# A helical minibinder against a Flavobacteriaceae HxlR-type protein

The starting design was a 63-residue minibinder that laid two helices across a mostly helical surface of its target, an HTH hxlR-type domain-containing protein from Flavobacteriaceae.

Target sequence: MDEKKLEKNTSPENYTDGDSFFSCHVELANKSISGKWKILILYRLSLQPIKRYTELRKELGSISEKVLSNQLKDLENDGLVYRTVYPVVPPKVEYSLTENGKGIIPVIIALRNFGCFLKHRS

Starting binder: SNLTKEEKEEKIAEIRKDIKIATEETLYIIENLGLSEGDARMARDRLKMFIKLMNQEIEKLQQ

Co-folded model of the target and the binder:
């Protein structure tokens, strides 16, 4: 009888596994998009169906080529973006969102809205 | 302290510009990215809340 009450216990046992007490799923999600650039990259890709590497670099401004390449590789490895290489001269590399990458965009929209609120909050 | 009338009007104009941009980008994403019905509803609901909060900031400036 006590075990059913223990299952109703508000203590989240699955969140004590060396991670945050309240949010191991949030921590997992954060690992996929953490850092300054991944959220910005994903958002830029949501505003244009296919984006060339050079366009993305220009839009992000201060990002170095090595950092952008590493960020995009991480996003591809996490299944959030597609990378397409066209063997032409000069070489053409394009990026687009996967279905999973599209699924994160509502969260990124909420972050954009919050950022705008912070900008204008009196 | 207190903003001049001109400074308040500039801030209000910037808020309205950012509302317009956020609205256009959100609607574009909903119509063109192929979001699920649930994700599209979430994006619309969050846009409505955002607009409400930004209009409250405008009202504070106009007071």

Along the binder's first helix, E14, I15 and D18 sat by target K119 and H120, while E25 and T26 engaged target R112. Farther on, binder I29 and L33 settled into a largely nonpolar patch that included target L47, L97, I105 and I109. The second helix ran back from binder D39, against target P106, to binder E57 at the target's C-terminus.

All structures and outcomes here were computed, and none has been verified by measurement. Each trial made one or more swaps in the parent, meaning the best design at that point.

## The second helix and the middle of the interface

When D39N was introduced into the parent, predicted binding held steady. Aspartate and asparagine both rested against target P106, a contact that apparently did not need the charge. The parent kept D39.

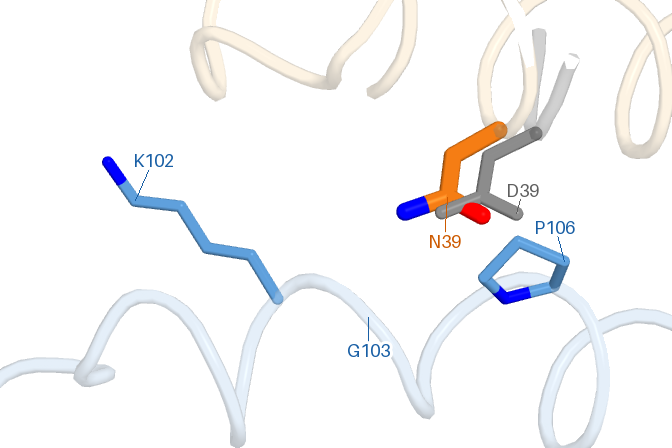
Binder D39N beside target K102, G103 and P106, with the old side chain gray, the new one orange and target residues blue. Each close-up shows one of several predicted models, with close polar atoms joined by dashes; some don't hold up in repeat predictions, and the text doesn't count them.

With R46S, modelled binding improved. The arginine had leaned on target A110, whereas the serine hydrogen-bonded to target N113, and binder L33 and L35 gained contacts with target K102. A short polar group seemed to suit this spot better than a long charged one. R46S was carried forward.

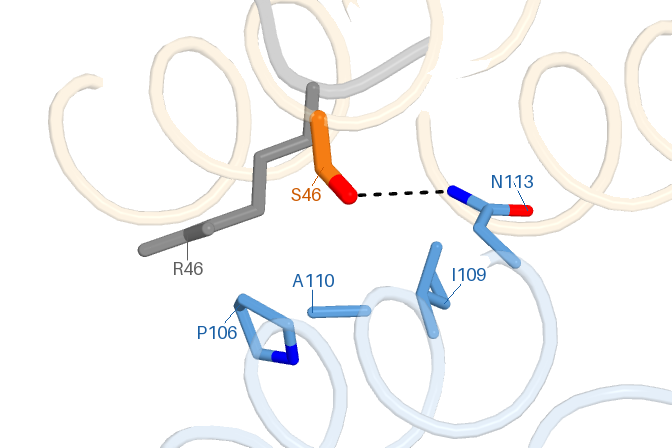
Binder R46S with target P106, I109, A110 and N113.

Next to the parent, the E25L variant was predicted to bind worse. The glutamate had made a hydrogen bond to target Y43 and a salt bridge to target R112. Leucine could only lie against R112, and the bonds from binder T26 to that arginine and from binder S46 to target N113 also disappeared. Losing this polar network probably outweighed the contacts gained elsewhere, and E25 stayed.

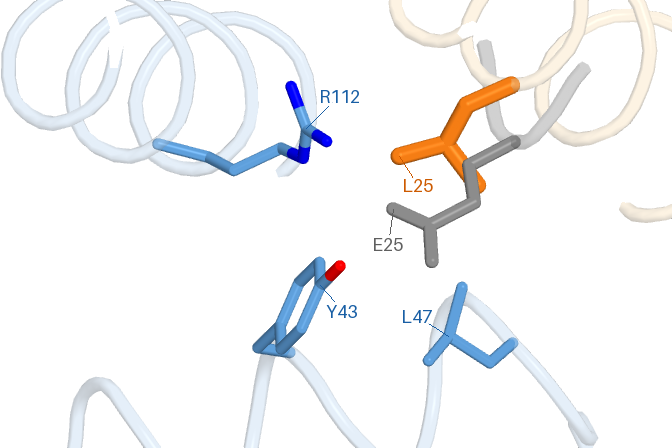
Binder E25L with target Y43, L47 and R112.

The binder was next modified through N2S/M42L, and its computed affinity was about the same. Position 2, in a loop, had no lasting contact with the target either way, and leucine at 42 met target P106 as methionine had. Neither swap was kept.

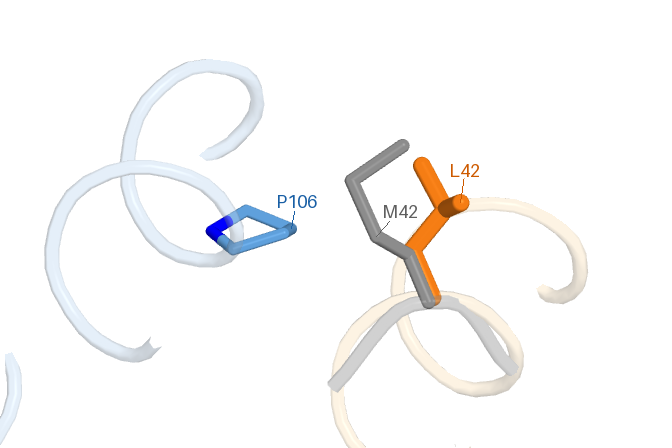
Binder M42L beside target P106.

## The ends of the first helix

The binder bearing I29R fell far short of the parent in predicted binding. Isoleucine had nestled among target Y43, S46, L47 and I109. Arginine found a hydrogen bond to target S46 but gave up Y43 and L47, and nearby binder L33 lost its packing against target L97 and K102. Pushing a charge into this greasy patch was the likely cost, and the swap was dropped.

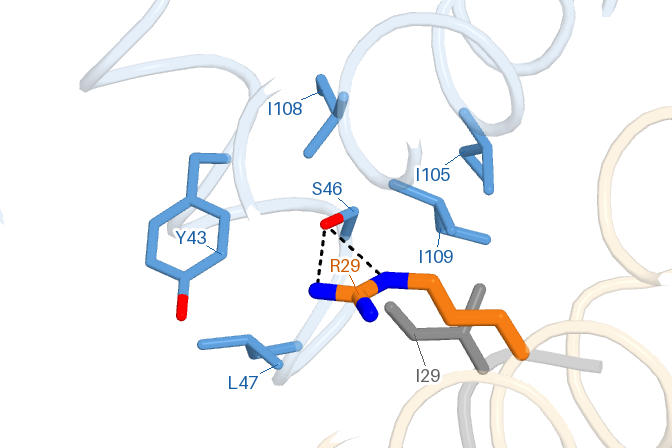
Binder I29R among target Y43, S46, L47, I105, I108 and I109.

Against the parent, I15H likely lost on binding, by a wide computed margin. Histidine preserved the isoleucine's contact with target H120 and even added a hydrogen bond to it. Elsewhere, binder E57 lost its bond to the backbone of target S122, and binder I29 parted from target Y43. The ring may have fitted awkwardly, though the contacts did not explain so large a drop. I15 stayed.

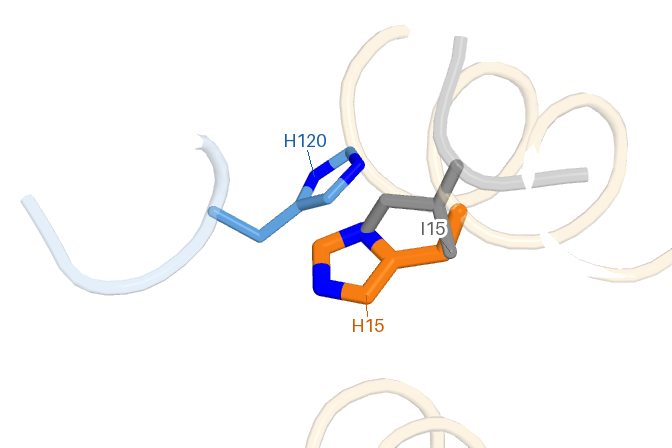
Binder I15H beside target H120.

When L33Y was introduced, predicted binding declined. Leucine had fitted among target S46, L97, K102 and I105. Tyrosine kept those neighbours, reached target P49 and hydrogen-bonded to the backbone of target L45, but binder Y28, I29 and L35 all shed contacts. The larger ring probably displaced its surroundings, and the parent kept leucine.

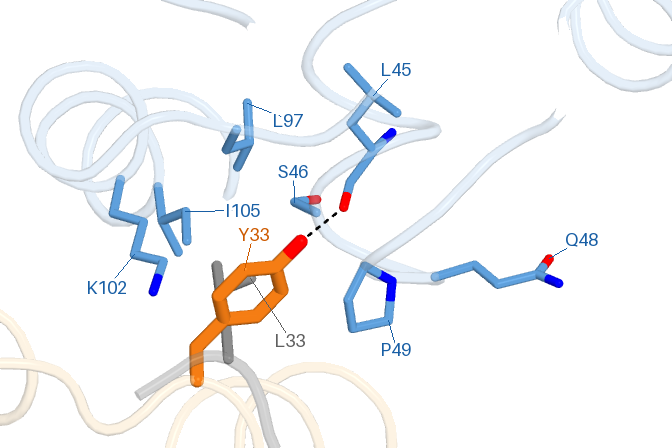
Binder L33Y among target L45, S46, Q48, P49, L97, K102 and I105.

## Along the second helix

With A43M, modelled binding weakened. Alanine had only grazed target P106 and I109, while methionine pressed against both and against target I105. The hydrogen bond from binder S46 to target N113 was lost, suggesting that the extra bulk disturbed the seating of the helix. A43 stayed.

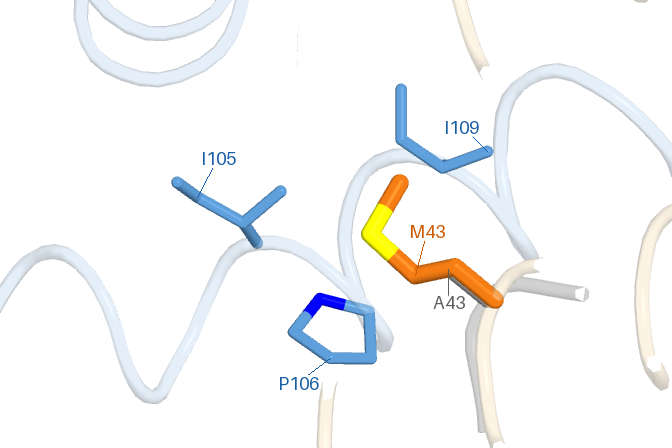
Binder A43M with target I105, P106 and I109.

Compared with the parent, the E57A variant was expected to bind less well. The glutamate had lain along target R121 and hydrogen-bonded to target S122, including its backbone. Alanine made no stable contact, presumably leaving this end of the helix untethered, and it was not adopted.

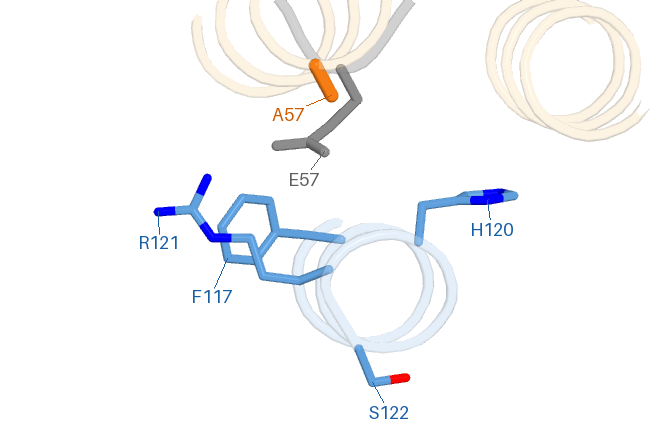
Binder E57A with target F117, H120, R121 and S122.

Changing the binder through S46N left its predicted affinity steady. Asparagine retained the serine's hydrogen bond to target N113 and added a contact with target A110. Either compact polar residue seemed to serve, so serine remained.

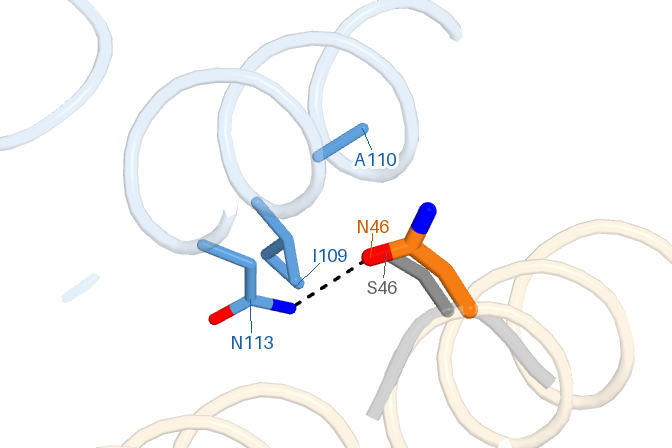
Binder S46N with target I109, A110 and N113.

## The first helix opposite target R112 to H120

The binder bearing A22L outperformed the parent in computed binding. Alanine had scarcely reached target R112 and N113, whereas leucine lay against target R112 and C116 without costing any other contact. It probably filled a gap beside the aliphatic stem of the arginine. This variant became the parent.

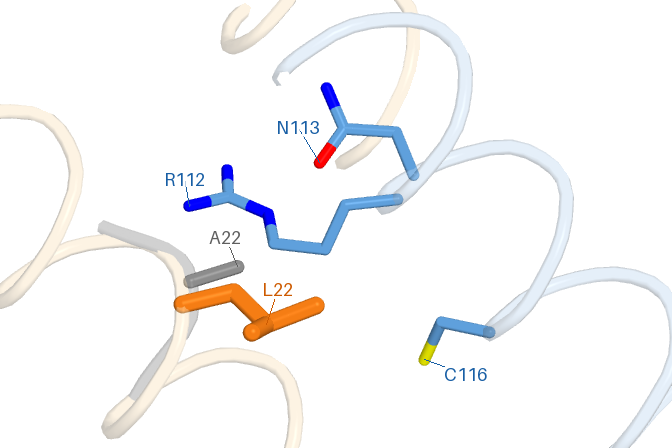
Binder A22L with target R112, N113 and C116.

Against this parent, D18S likely tied on predicted binding. Serine kept the hydrogen bond to target H120 but lost the aspartate's salt bridge to target K119 and its contact with target C116. That bridge therefore looked dispensable, although the parent retained D18.

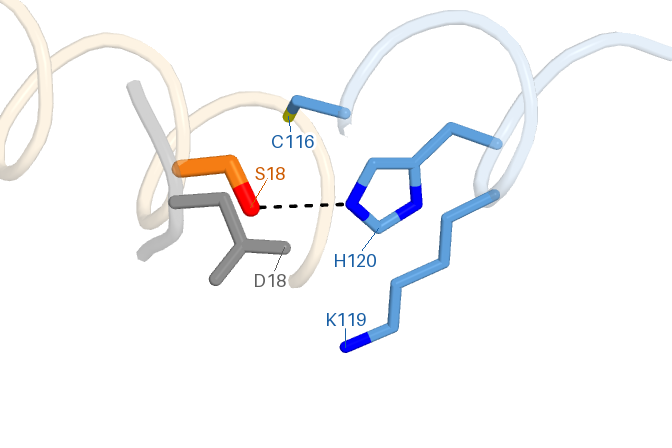
Binder D18S with target C116, K119 and H120.

When L22Q/T26D was introduced, modelled binding declined sharply. Glutamine kept the leucine's neighbours and added hydrogen bonding to target R112, while aspartate turned the threonine's hydrogen bond with R112 into a salt bridge. Farther along, binder L33 and L35 lost packing against target K102. Stripping water from the new polar groups may have cost more than their bonds returned, but the loss could not be assigned to either swap alone. Both were dropped.

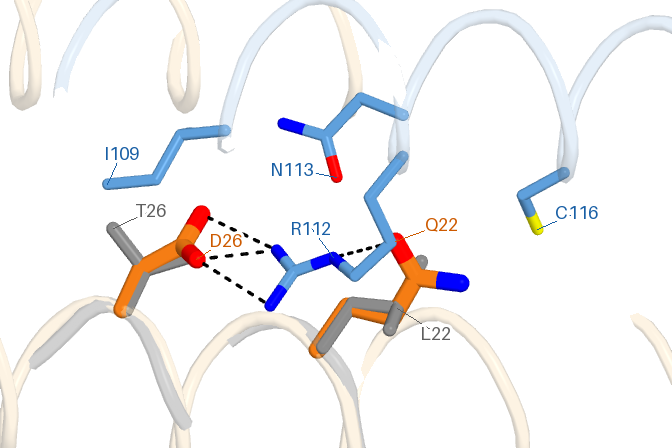
Binder L22Q/T26D with target I109, R112, N113 and C116.

With I15T, predicted binding held steady. Threonine touched target H120 as isoleucine had, and hydrogen-bonded to it too. Histidine had also made such a bond and fared far worse, so a compact, beta-branched shape seemed to matter more than the bond. The parent was unchanged.

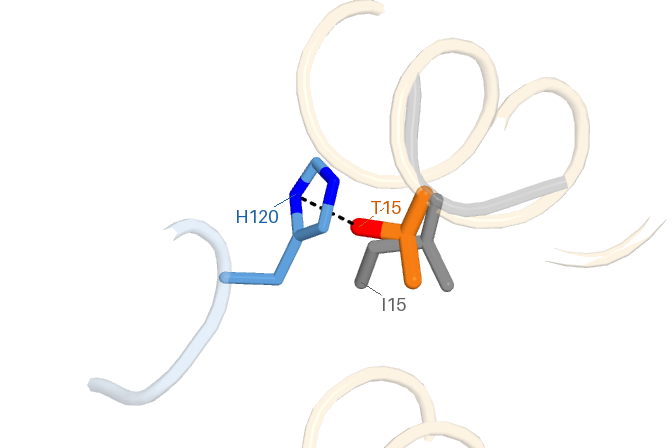
Binder I15T beside target H120.

Next to the parent, the D18E variant was computed to bind about equally well. The longer acid reproduced the aspartate's interactions with target C116, K119 and H120. Aspartate, serine and glutamate thus all served here, and all hydrogen-bonded to H120. D18 again stayed.

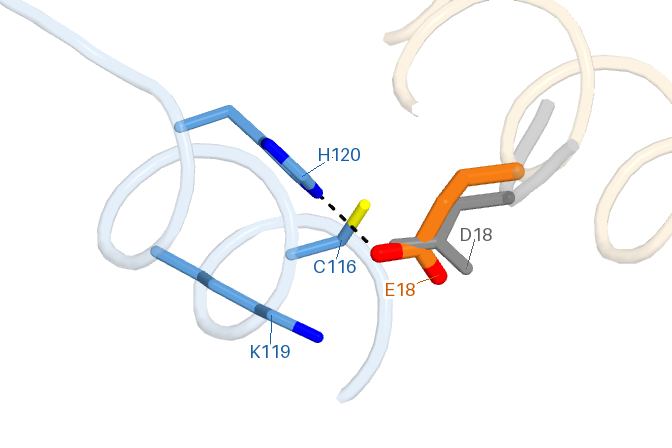
Binder D18E with target C116, K119 and H120.

The binder was then altered through T26N, and its expected affinity fell. Both side chains hydrogen-bonded to target R112, but with asparagine, binder L33 and L35 lost contacts with target K102. Threonine's shape and methyl group may have been a better match for the space beside target I109. The swap was not kept.

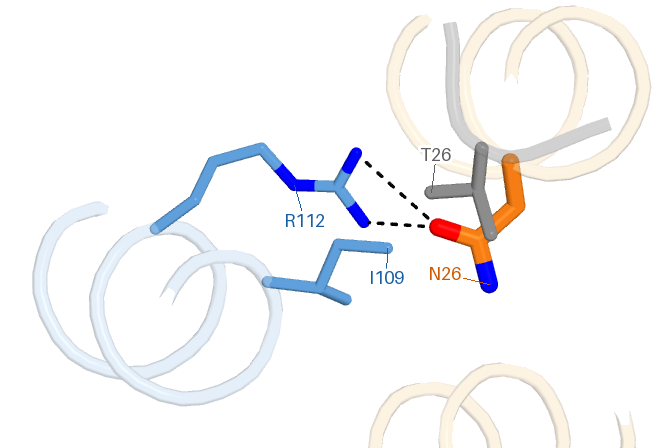
Binder T26N with target I109 and R112.

## Around the rim

The binder bearing E31K/D39N outperformed the parent in predicted binding. Position 31, on the first helix, made no persistent target contact before or after, and position 39 stayed against target P106. Binder E25 gained packing against target Y43, while binder Y28 eased away from target L47. These shifts offered no clear explanation, though the pair did shift the binder's net charge in the positive direction. D39N had been neutral in an earlier parent and E31K was not tried alone, so the credit belonged to the pair. Both were carried forward.

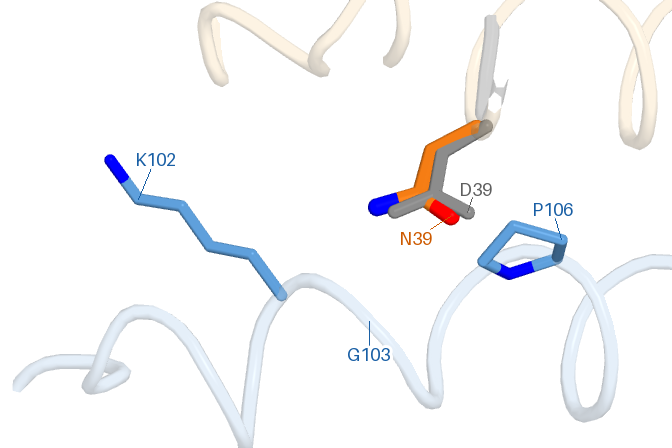
Binder D39N with target K102, G103 and P106.

Against the new parent, Y28S likely won on modelled binding. By then the tyrosine only brushed target L47, and serine made no regular contact at all. Removing a bulky, poorly engaged ring may have helped, but the contacts did not show how. Y28S joined the parent.

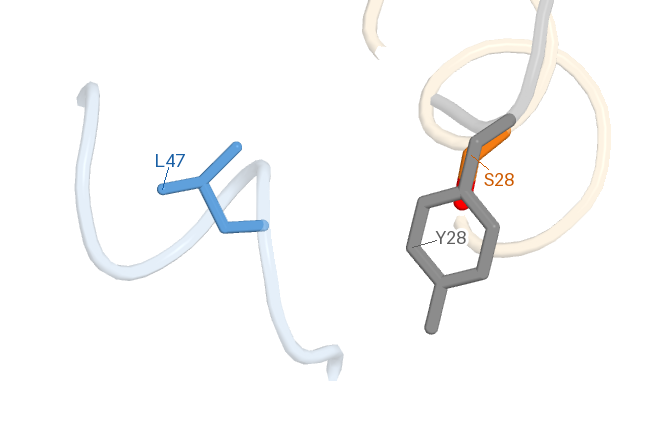
Binder Y28S near target L47.

When M54I was introduced, predicted binding declined. From the second helix, methionine had spanned target F117 and H120, while isoleucine reached only F117. The longer, flexible side chain probably suited these rings better, and M54 stayed.

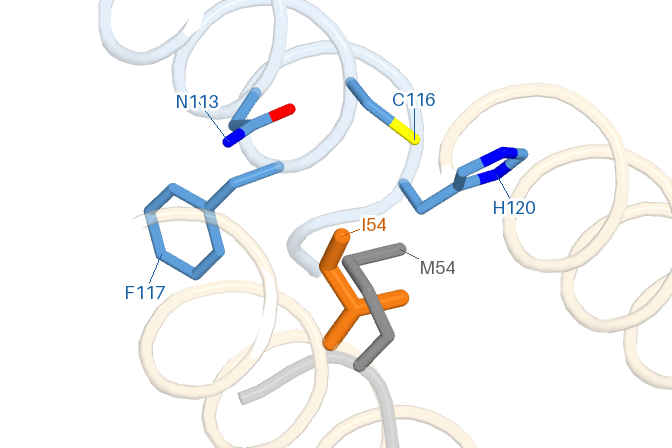
Binder M54I with target N113, C116, F117 and H120.

## The whole interface

The best design carried A22L/Y28S/E31K/D39N/R46S. It was predicted to bind far better than the start, and its interface was modelled with confidence.

Final binder: SNLTKEEKEEKIAEIRKDIKILTEETLSIIKNLGLSEGNARMARDSLKMFIKLMNQEIEKLQQ

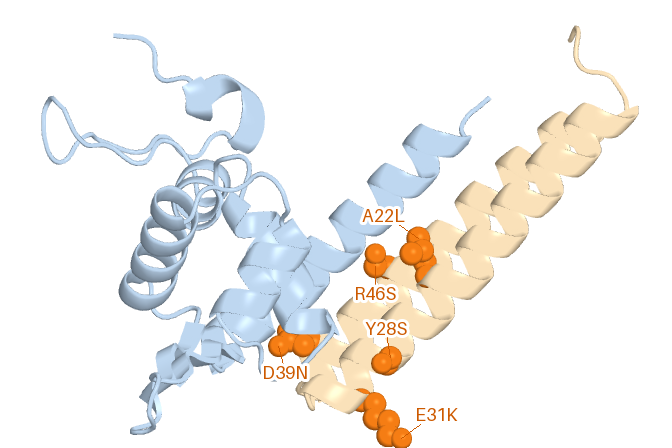
The final complex, with the target pale blue, the binder pale orange and the side chains that differ from the start as orange spheres.

On the binder's first helix, the predictions favored aliphatic side chains at the main packing sites: L22 against target R112 and C116, I29 against target L47 and I109, and L33 against target L97 and I105. Between these, they favored glutamate at 25, linking target Y43 and R112, and threonine at 26, also bonded to R112. Opposite target H120, binder position 15 accepted isoleucine or threonine, and position 18 accepted an acid or serine.

On the binder's second helix, they favored a small residue at 43, a short hydrogen-bonding one at 46 for target N113, methionine at 54 for target F117 and H120, and glutamate at 57 for the target's C-terminus. At the binder's rim, they preferred serine at 28 and the pairing of K31 with N39.

The predictions argued against arginine at binder positions 29 and 46, rings at 15 and 33, added bulk at 43, asparagine at 26, the polar pair Q22 and D26, and removal of the acids at 25 and 57. An extra hydrogen bond was a poor guide by itself, since several of the weakest predicted binders gained one while loosening the packing nearby.